Nanobody recognition of a DUF3291 domain-containing protein

Target, a DUF3291 domain-containing protein from Skeletonema marinoi: MTTDMNLVSITGFVTKDLLSTIKFLYYTSRAFKSAQIAEGNISSTTFKDADIFMTLTVWEDKESMRKFYLGGEHREAMRQTKPLGLYAKVHSYLTDEVPTTEEAIKIWRNDGRIVHGEPDPKYGDEIVSDEDVSTECIGV

Starting nanobody, numbered sequentially along the chain: QVQLQESGGGLVQPGGSLRLSCAASGDINSFFMNGWYRQSPGKQRELVATIVAGRFTFHVYSVKGRFTISRENAKNAWYLQMNSLKPEDTGVYYCHAMTYDLEQSWGQGTQVTVSS

A model of the two together, with the target as the first chain:
Amino acid sequence: MTTDMNLVSITGFVTKDLLSTIKFLYYTSRAFKSAQIAEGNISSTTFKDADIFMTLTVWEDKESMRKFYLGGEHREAMRQTKPLGLYAKVHSYLTDEVPTTEEAIKIWRNDGRIVHGEPDPKYGDEIVSDEDVSTECIGV
Amino acid sequence: QVQLQESGGGLVQPGGSLRLSCAASGDINSFFMNGWYRQSPGKQRELVATIVAGRFTFHVYSVKGRFTISRENAKNAWYLQMNSLKPEDTGVYYCHAMTYDLEQSWGQGTQVTVSS
Repeated sequence: MTTDMNLVSITGFVTKDLLSTIKFLYYTSRAFKSAQIAEGNISSTTFKDADIFMTLTVWEDKESMRKFYLGGEHREAMRQTKPLGLYAKVHSYLTDEVPTTEEAIKIWRNDGRIVHGEPDPKYGDEIVSDEDVSTECIGV
Repeated sequence: QVQLQESGGGLVQPGGSLRLSCAASGDINSFFMNGWYRQSPGKQRELVATIVAGRFTFHVYSVKGRFTISRENAKNAWYLQMNSLKPEDTGVYYCHAMTYDLEQSWGQGTQVTVSS
């Protein structure tokens, strides 16, 4: 048992239009402030890569992150922002060194799990082959 | 109630430039949105440009590439740099702010006239 590692969470979200973007930024900026003061949060950063609104948060452990993600402020932000988006991808992992934003973009592109929208090579996704019959799309 | 004061309007020839300024009372970090709207004769007030959460800028299509919104926290102010002005840009320009509590404030408006 085990090294002293932190949990990193990387999210990326693409909005539908300007009004959706403004609403998205309202709810996410409020949730972001809550993350900064949440128990176990080490750091919280927001940034943009082209049209992708991204966050990079660092937590003492997975349980601290789960408490925040399941908390009222974050849950409300997710509920309000889900219909505003065209695409969202998330990734979390344990590490002993926090990535730079440039590194986080690459990690998100390569390892992220789609939680809204369809796979798109623009965001680093592989296209399902013509022989595959199963798709695991979030149908919400 | 936040007070907003515009300056910098005036008369300019097509192709010219103007810089609008909005000075605000209160703490600029309390604003979720800082923006500029305009109203042409016979039309409704429309968004021109806005800064959201103090860092994300947006411009409507008709002014993109010609107008630039910026914010200066130390002076509690934001600006609209207006280049390559066209007669269609004529109107009354209003600065606008919205707090994180969704309270909105407007300036009195400043006239911009682009005469051909």

All structures and effects on binding described here were computed, not measured.

1. The first round paired two mutations in the binder's CDR2, F56Q and F58Y. F56 had rested against target L25, K48 and F53, and F58 against target L18, T21 and L25. The pair amounted to a large predicted downgrade to binding, and the starting design remained the incumbent. No reliable pose emerged. Both mutations brought polar groups to a mostly hydrophobic surface, which may have penalized their burial.

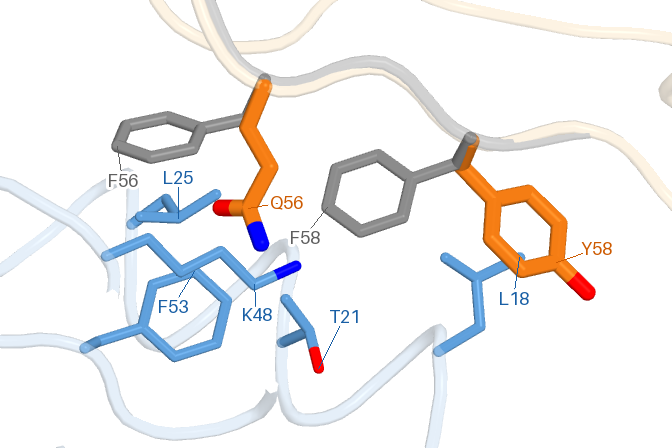
F56Q and F58Y overlaid on the earlier pose near target L18, L25 and F53, with old side chains gray, new ones orange and target residues blue. The close-ups each come from a single predicted structure, whose polar contacts are dashed; the text counts only contacts that most of the models share.

2. F32M replaced a CDR1 ring that lay against target I22, L25 and Y26. In predicted binding, the variant was far inferior to the incumbent and was dropped. Its placement was uncertain. Methionine is hydrophobic but flexible, and probably could not reproduce the fit of a flat ring against these helical residues.

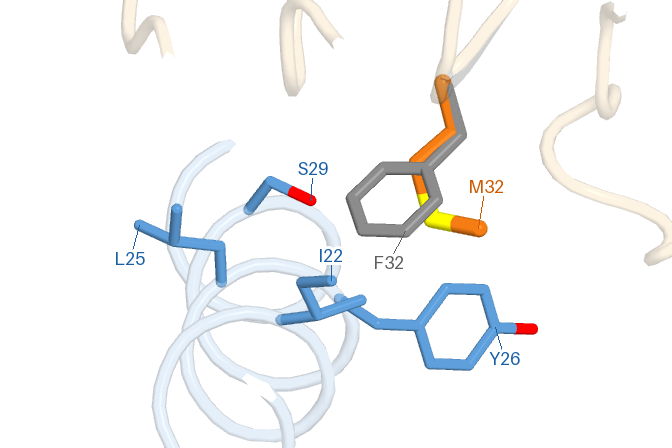
F32M overlaid on the earlier pose, beside target I22, L25 and Y26.

3. F32Y altered the same ring, while Y100N changed a CDR3 residue whose backbone hydrogen-bonded to target Y26 and R30. With these mutations, modelled binding weakened sharply, and neither was kept. The model settled on no clear arrangement. A buried hydroxyl at 32 or the missing ring at 100 could have been responsible.

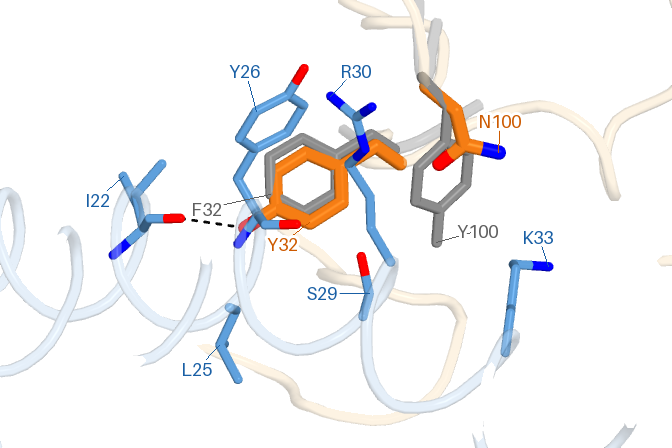
F32Y and Y100N near target I22, L25, Y26 and R30.

4. V52I and A53N changed neighbors in CDR2. V52 had touched target L25, while A53 had no consistent partner. According to the model, the pair likely had little effect on binding, so the incumbent stayed. I52 reached target I22 as well as L25, and N53 grazed target L25 and S29, but binder Y100 lost its backbone hydrogen bond to target R30. Gains and losses may have cancelled.

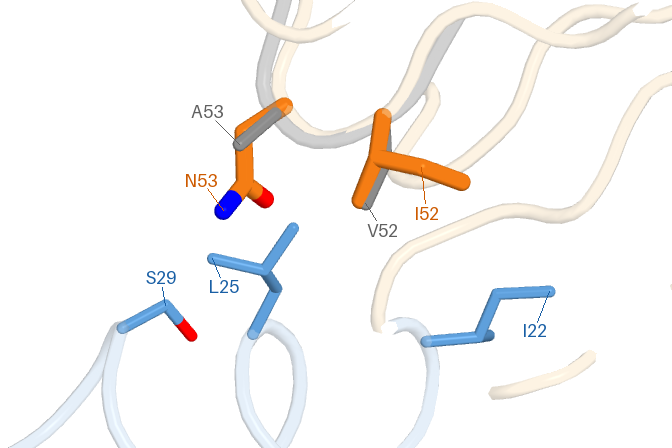
V52I and A53N beside target I22, L25 and S29.

5. V52T and F56H replaced two residues that both leaned on target L25, with F56 also meeting target K48 and F53. Adding them was expected to make binding much weaker, and they were discarded. No dependable pose was found. Each roughly preserved shape while adding polarity, suggesting that shape alone did not satisfy this patch.

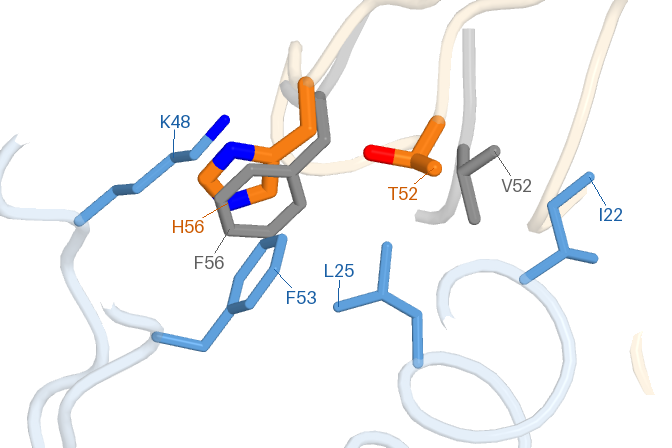
V52T and F56H overlaid on the earlier pose, near target L25, K48 and F53.

6. R55N shortened a CDR2 residue that hydrogen-bonded to target T46, including its backbone, and Y100F removed the hydroxyl from the tyrosine near target Y26 and R30. The resulting binder was predicted to grip about as firmly as the incumbent, which was retained. N55 only brushed T46. F100 kept the backbone bond to Y26 but not to R30, and lay against target Y26, S29 and R30, perhaps offsetting the lost bonds.

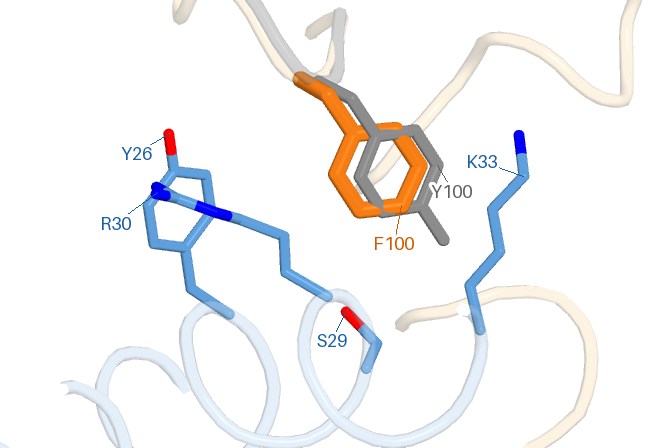
Y100F beside target Y26, S29, R30 and K33.

7. R55G removed the side chain at target T46, and L102I reshaped a CDR3 residue resting on target Y26. The combination was a predicted downgrade to binding and was set aside. I102 still touched Y26, and binder Y100 gained packing against target R30, but G55 held no lasting contact. Losing the bonds to T46 was a plausible cause, though neither mutation was tested alone.

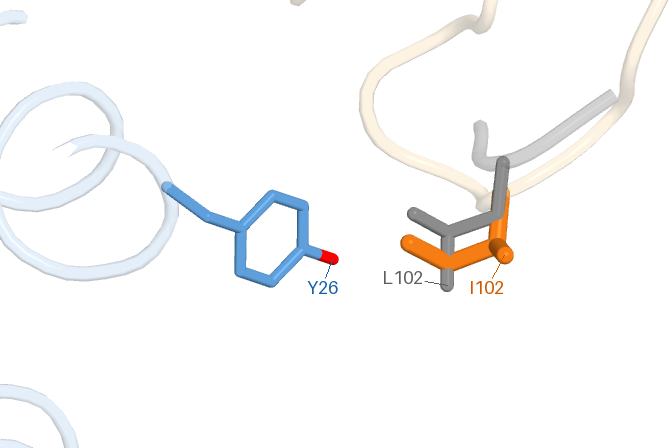
L102I beside target Y26.

8. F32V and F58Q removed the rings covering target I22, L25 and Y26 and target L18, T21 and L25, respectively. For binding, the model rated this variant far below the incumbent, which stayed. It could not be positioned with confidence. A small valine and a polar glutamine presumably covered the helix's hydrophobic face poorly.

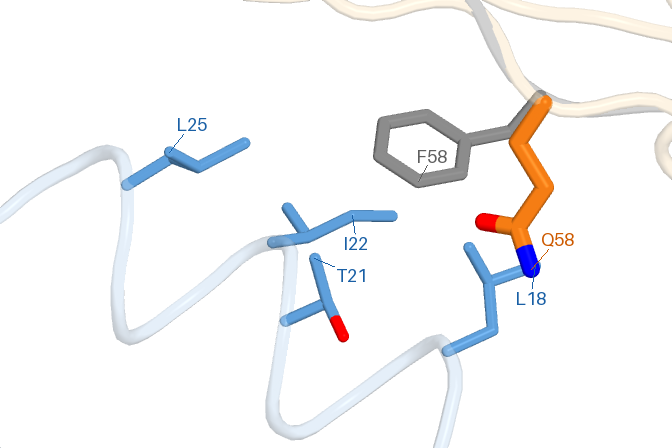
F58Q overlaid on the earlier pose, near target L18, T21, I22 and L25.

9. Y100W enlarged the CDR3 residue whose backbone bonded to target Y26 and R30. With this mutation, predicted binding improved, and the variant became the incumbent. W100 kept only the bond to Y26 but packed against target Y26, S29 and R30. The broader indole ring apparently outweighed both the lost bond and binder F56's lost contact with target K48.

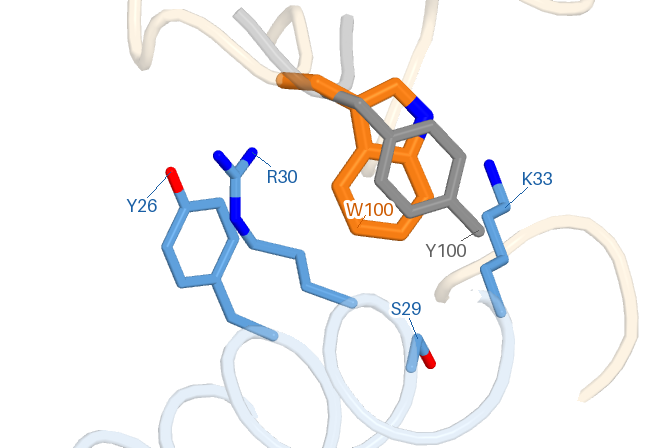
Y100W beside target Y26, S29, R30 and K33.

10. R55Q changed the residue bonded to target T46, while W100Y reversed the mutation lying against target Y26, S29 and R30. The model indicated that the pair likely enhanced binding, and it was carried forward. Q55 preserved both bonds to T46. Y100 regained its backbone bond to R30, bonded to S29 and packed against target Y26, R30 and K33, while binder F56 recovered target K48.

This incumbent differed from the start only by R55Q, so glutamine accounted for the net gain. It perhaps retained enough reach for T46 without bringing a positive charge near target K48.

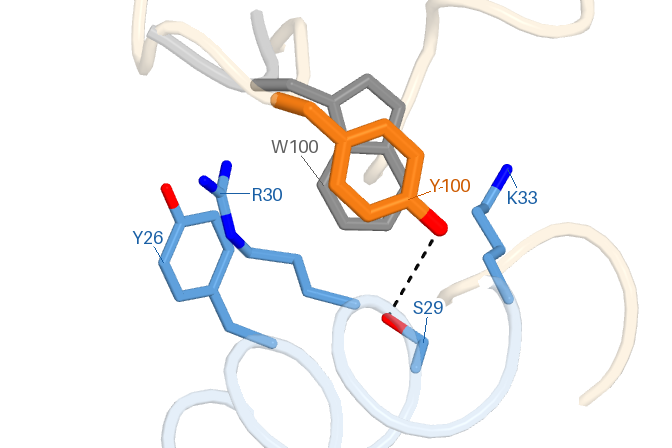
W100Y beside target Y26, S29, R30 and K33.

11. F32M was tried on the new incumbent, again replacing the ring against target I22, L25 and Y26. Adding it was expected to make binding far weaker, and it was rejected. Once more there was no trustworthy pose, suggesting that Q55 could not compensate for the missing ring.

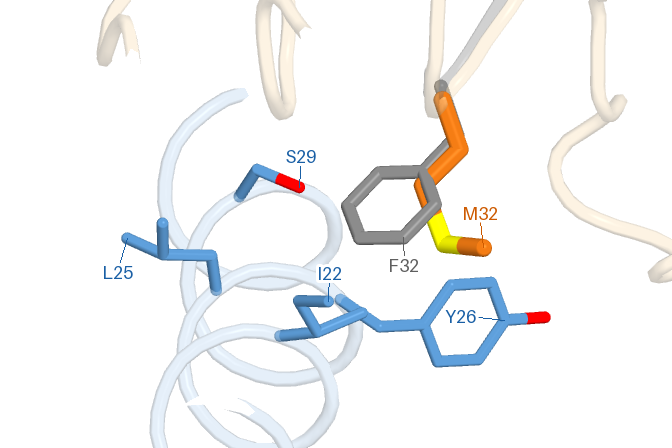
F32M overlaid on the preceding incumbent's pose, near target I22, L25 and Y26.

12. A53N changed a residue that now grazed target S29, and F58L replaced the ring on target L18, T21 and L25. They yielded a binder predicted to grip more firmly, and it became the incumbent. N53 hydrogen-bonded to the backbone of target L25, while L58 kept L18 and T21 and traded L25 for target I22. Binder Y100 lost its packing on target Y26 and its bonds to target S29 and R30.

Leucine may have let CDR2 settle where asparagine could form a bond absent in round 4, but neither mutation could be credited alone.

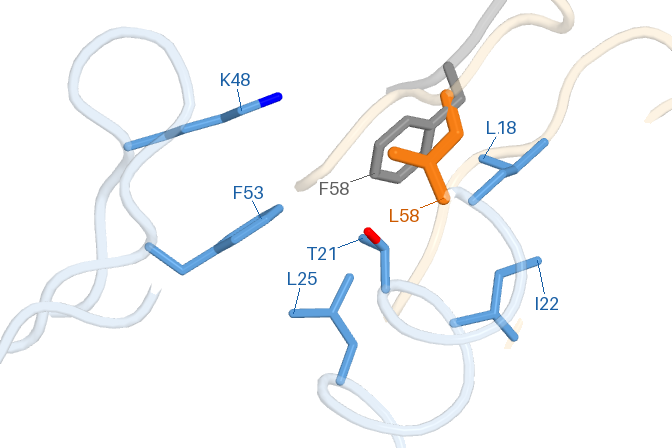
F58L near target L18, T21, I22 and L25.

13. F32L put a branched aliphatic side chain in place of the ring on target I22, L25 and Y26. It proved a large downgrade to computed binding and was not kept. L32 touched only Y26. Binder Y100 gained packing on target K33 but lost its backbone bond to Y26, and binder N53 lost its bond to L25. The ring therefore seemed to support neighboring contacts as well as its own.

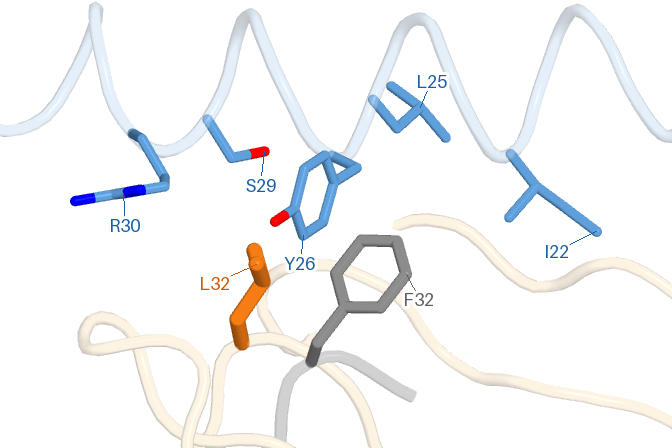
F32L beside target I22, L25 and Y26.

14. Q55Y replaced the hydrogen-bonding partner of target T46, and F56V shrank a ring that by now touched target L25, T46, F47, K48 and F53. In modelled binding, the variant fell far short of the incumbent and was dropped. Y55 lay against T46 and F47 without hydrogen bonds, and V56 reached only L25 and F53. Together they probably loosened the hold on the target's strands.

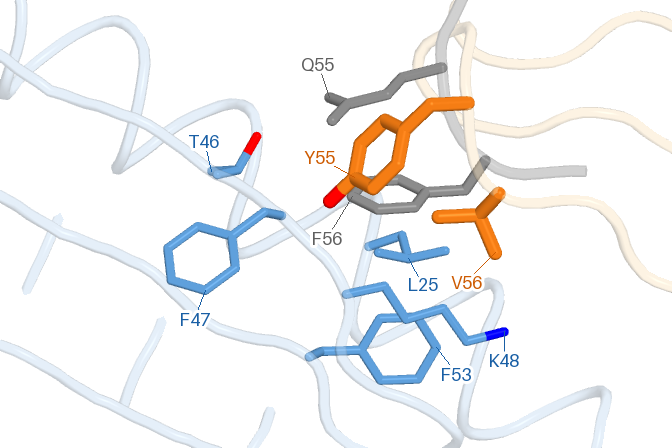
Q55Y and F56V near target L25, T46, F47, K48 and F53.

15. V52G removed the side chain touching target L25, and L58F restored a ring where leucine met target L18, T21 and I22. With both, predicted binding weakened greatly, and the incumbent stood. No convincing pose was obtained. Since earlier incumbents had accommodated F58, glycine was the likelier cause, perhaps leaving a cavity and a more flexible loop.

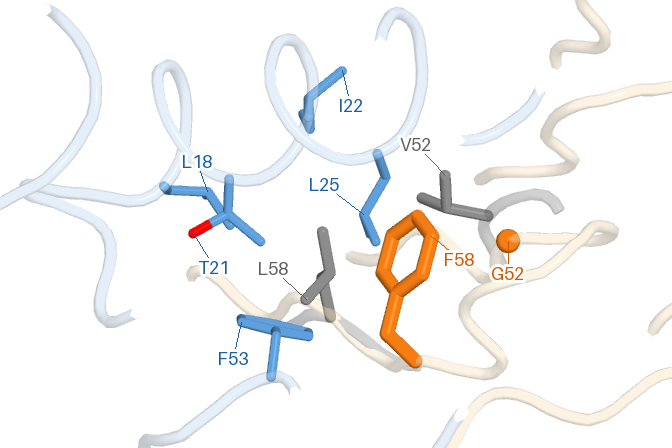
V52G and L58F overlaid on the earlier pose, near target L18, I22 and L25.

The best design came from round 12 and carried A53N, R55Q and F58L. It had a confidently modelled interface and far better predicted binding than the start.

Final nanobody: QVQLQESGGGLVQPGGSLRLSCAASGDINSFFMNGWYRQSPGKQRELVATIVNGQFTLHVYSVKGRFTISRENAKNAWYLQMNSLKPEDTGVYYCHAMTYDLEQSWGQGTQVTVSS

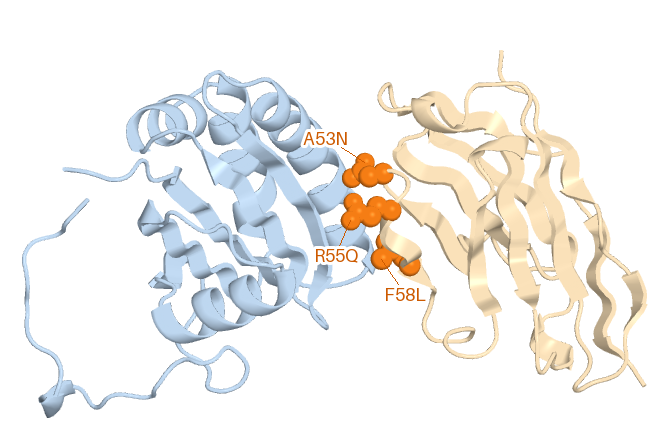
The final complex, with the target pale blue, the binder pale orange and side chains differing from the start shown as orange spheres.

For this target, the predictions favored hydrophobic cover over the helical residues L18, T21, I22, L25 and Y26. Phenylalanine at binder position 32 was central, as even methionine and leucine fared badly. Binder V52 and L58 extended that cover, supported by M33, framework L47 and L102, while F56 bridged from the helix to the target's strands.

Polar side chains suited positions with a hydrogen-bond partner: binder Q55 at target T46 and, in combination with L58, binder N53 at the backbone of target L25. Binder position 100 accommodated different aromatic rings, with its backbone bonded to target Y26. The predictions argued against replacing F32 and, less conclusively because those mutations came in pairs, against polar residues at 52, 56 or 58, a smaller side chain at 56, and glycine at 52 or 55.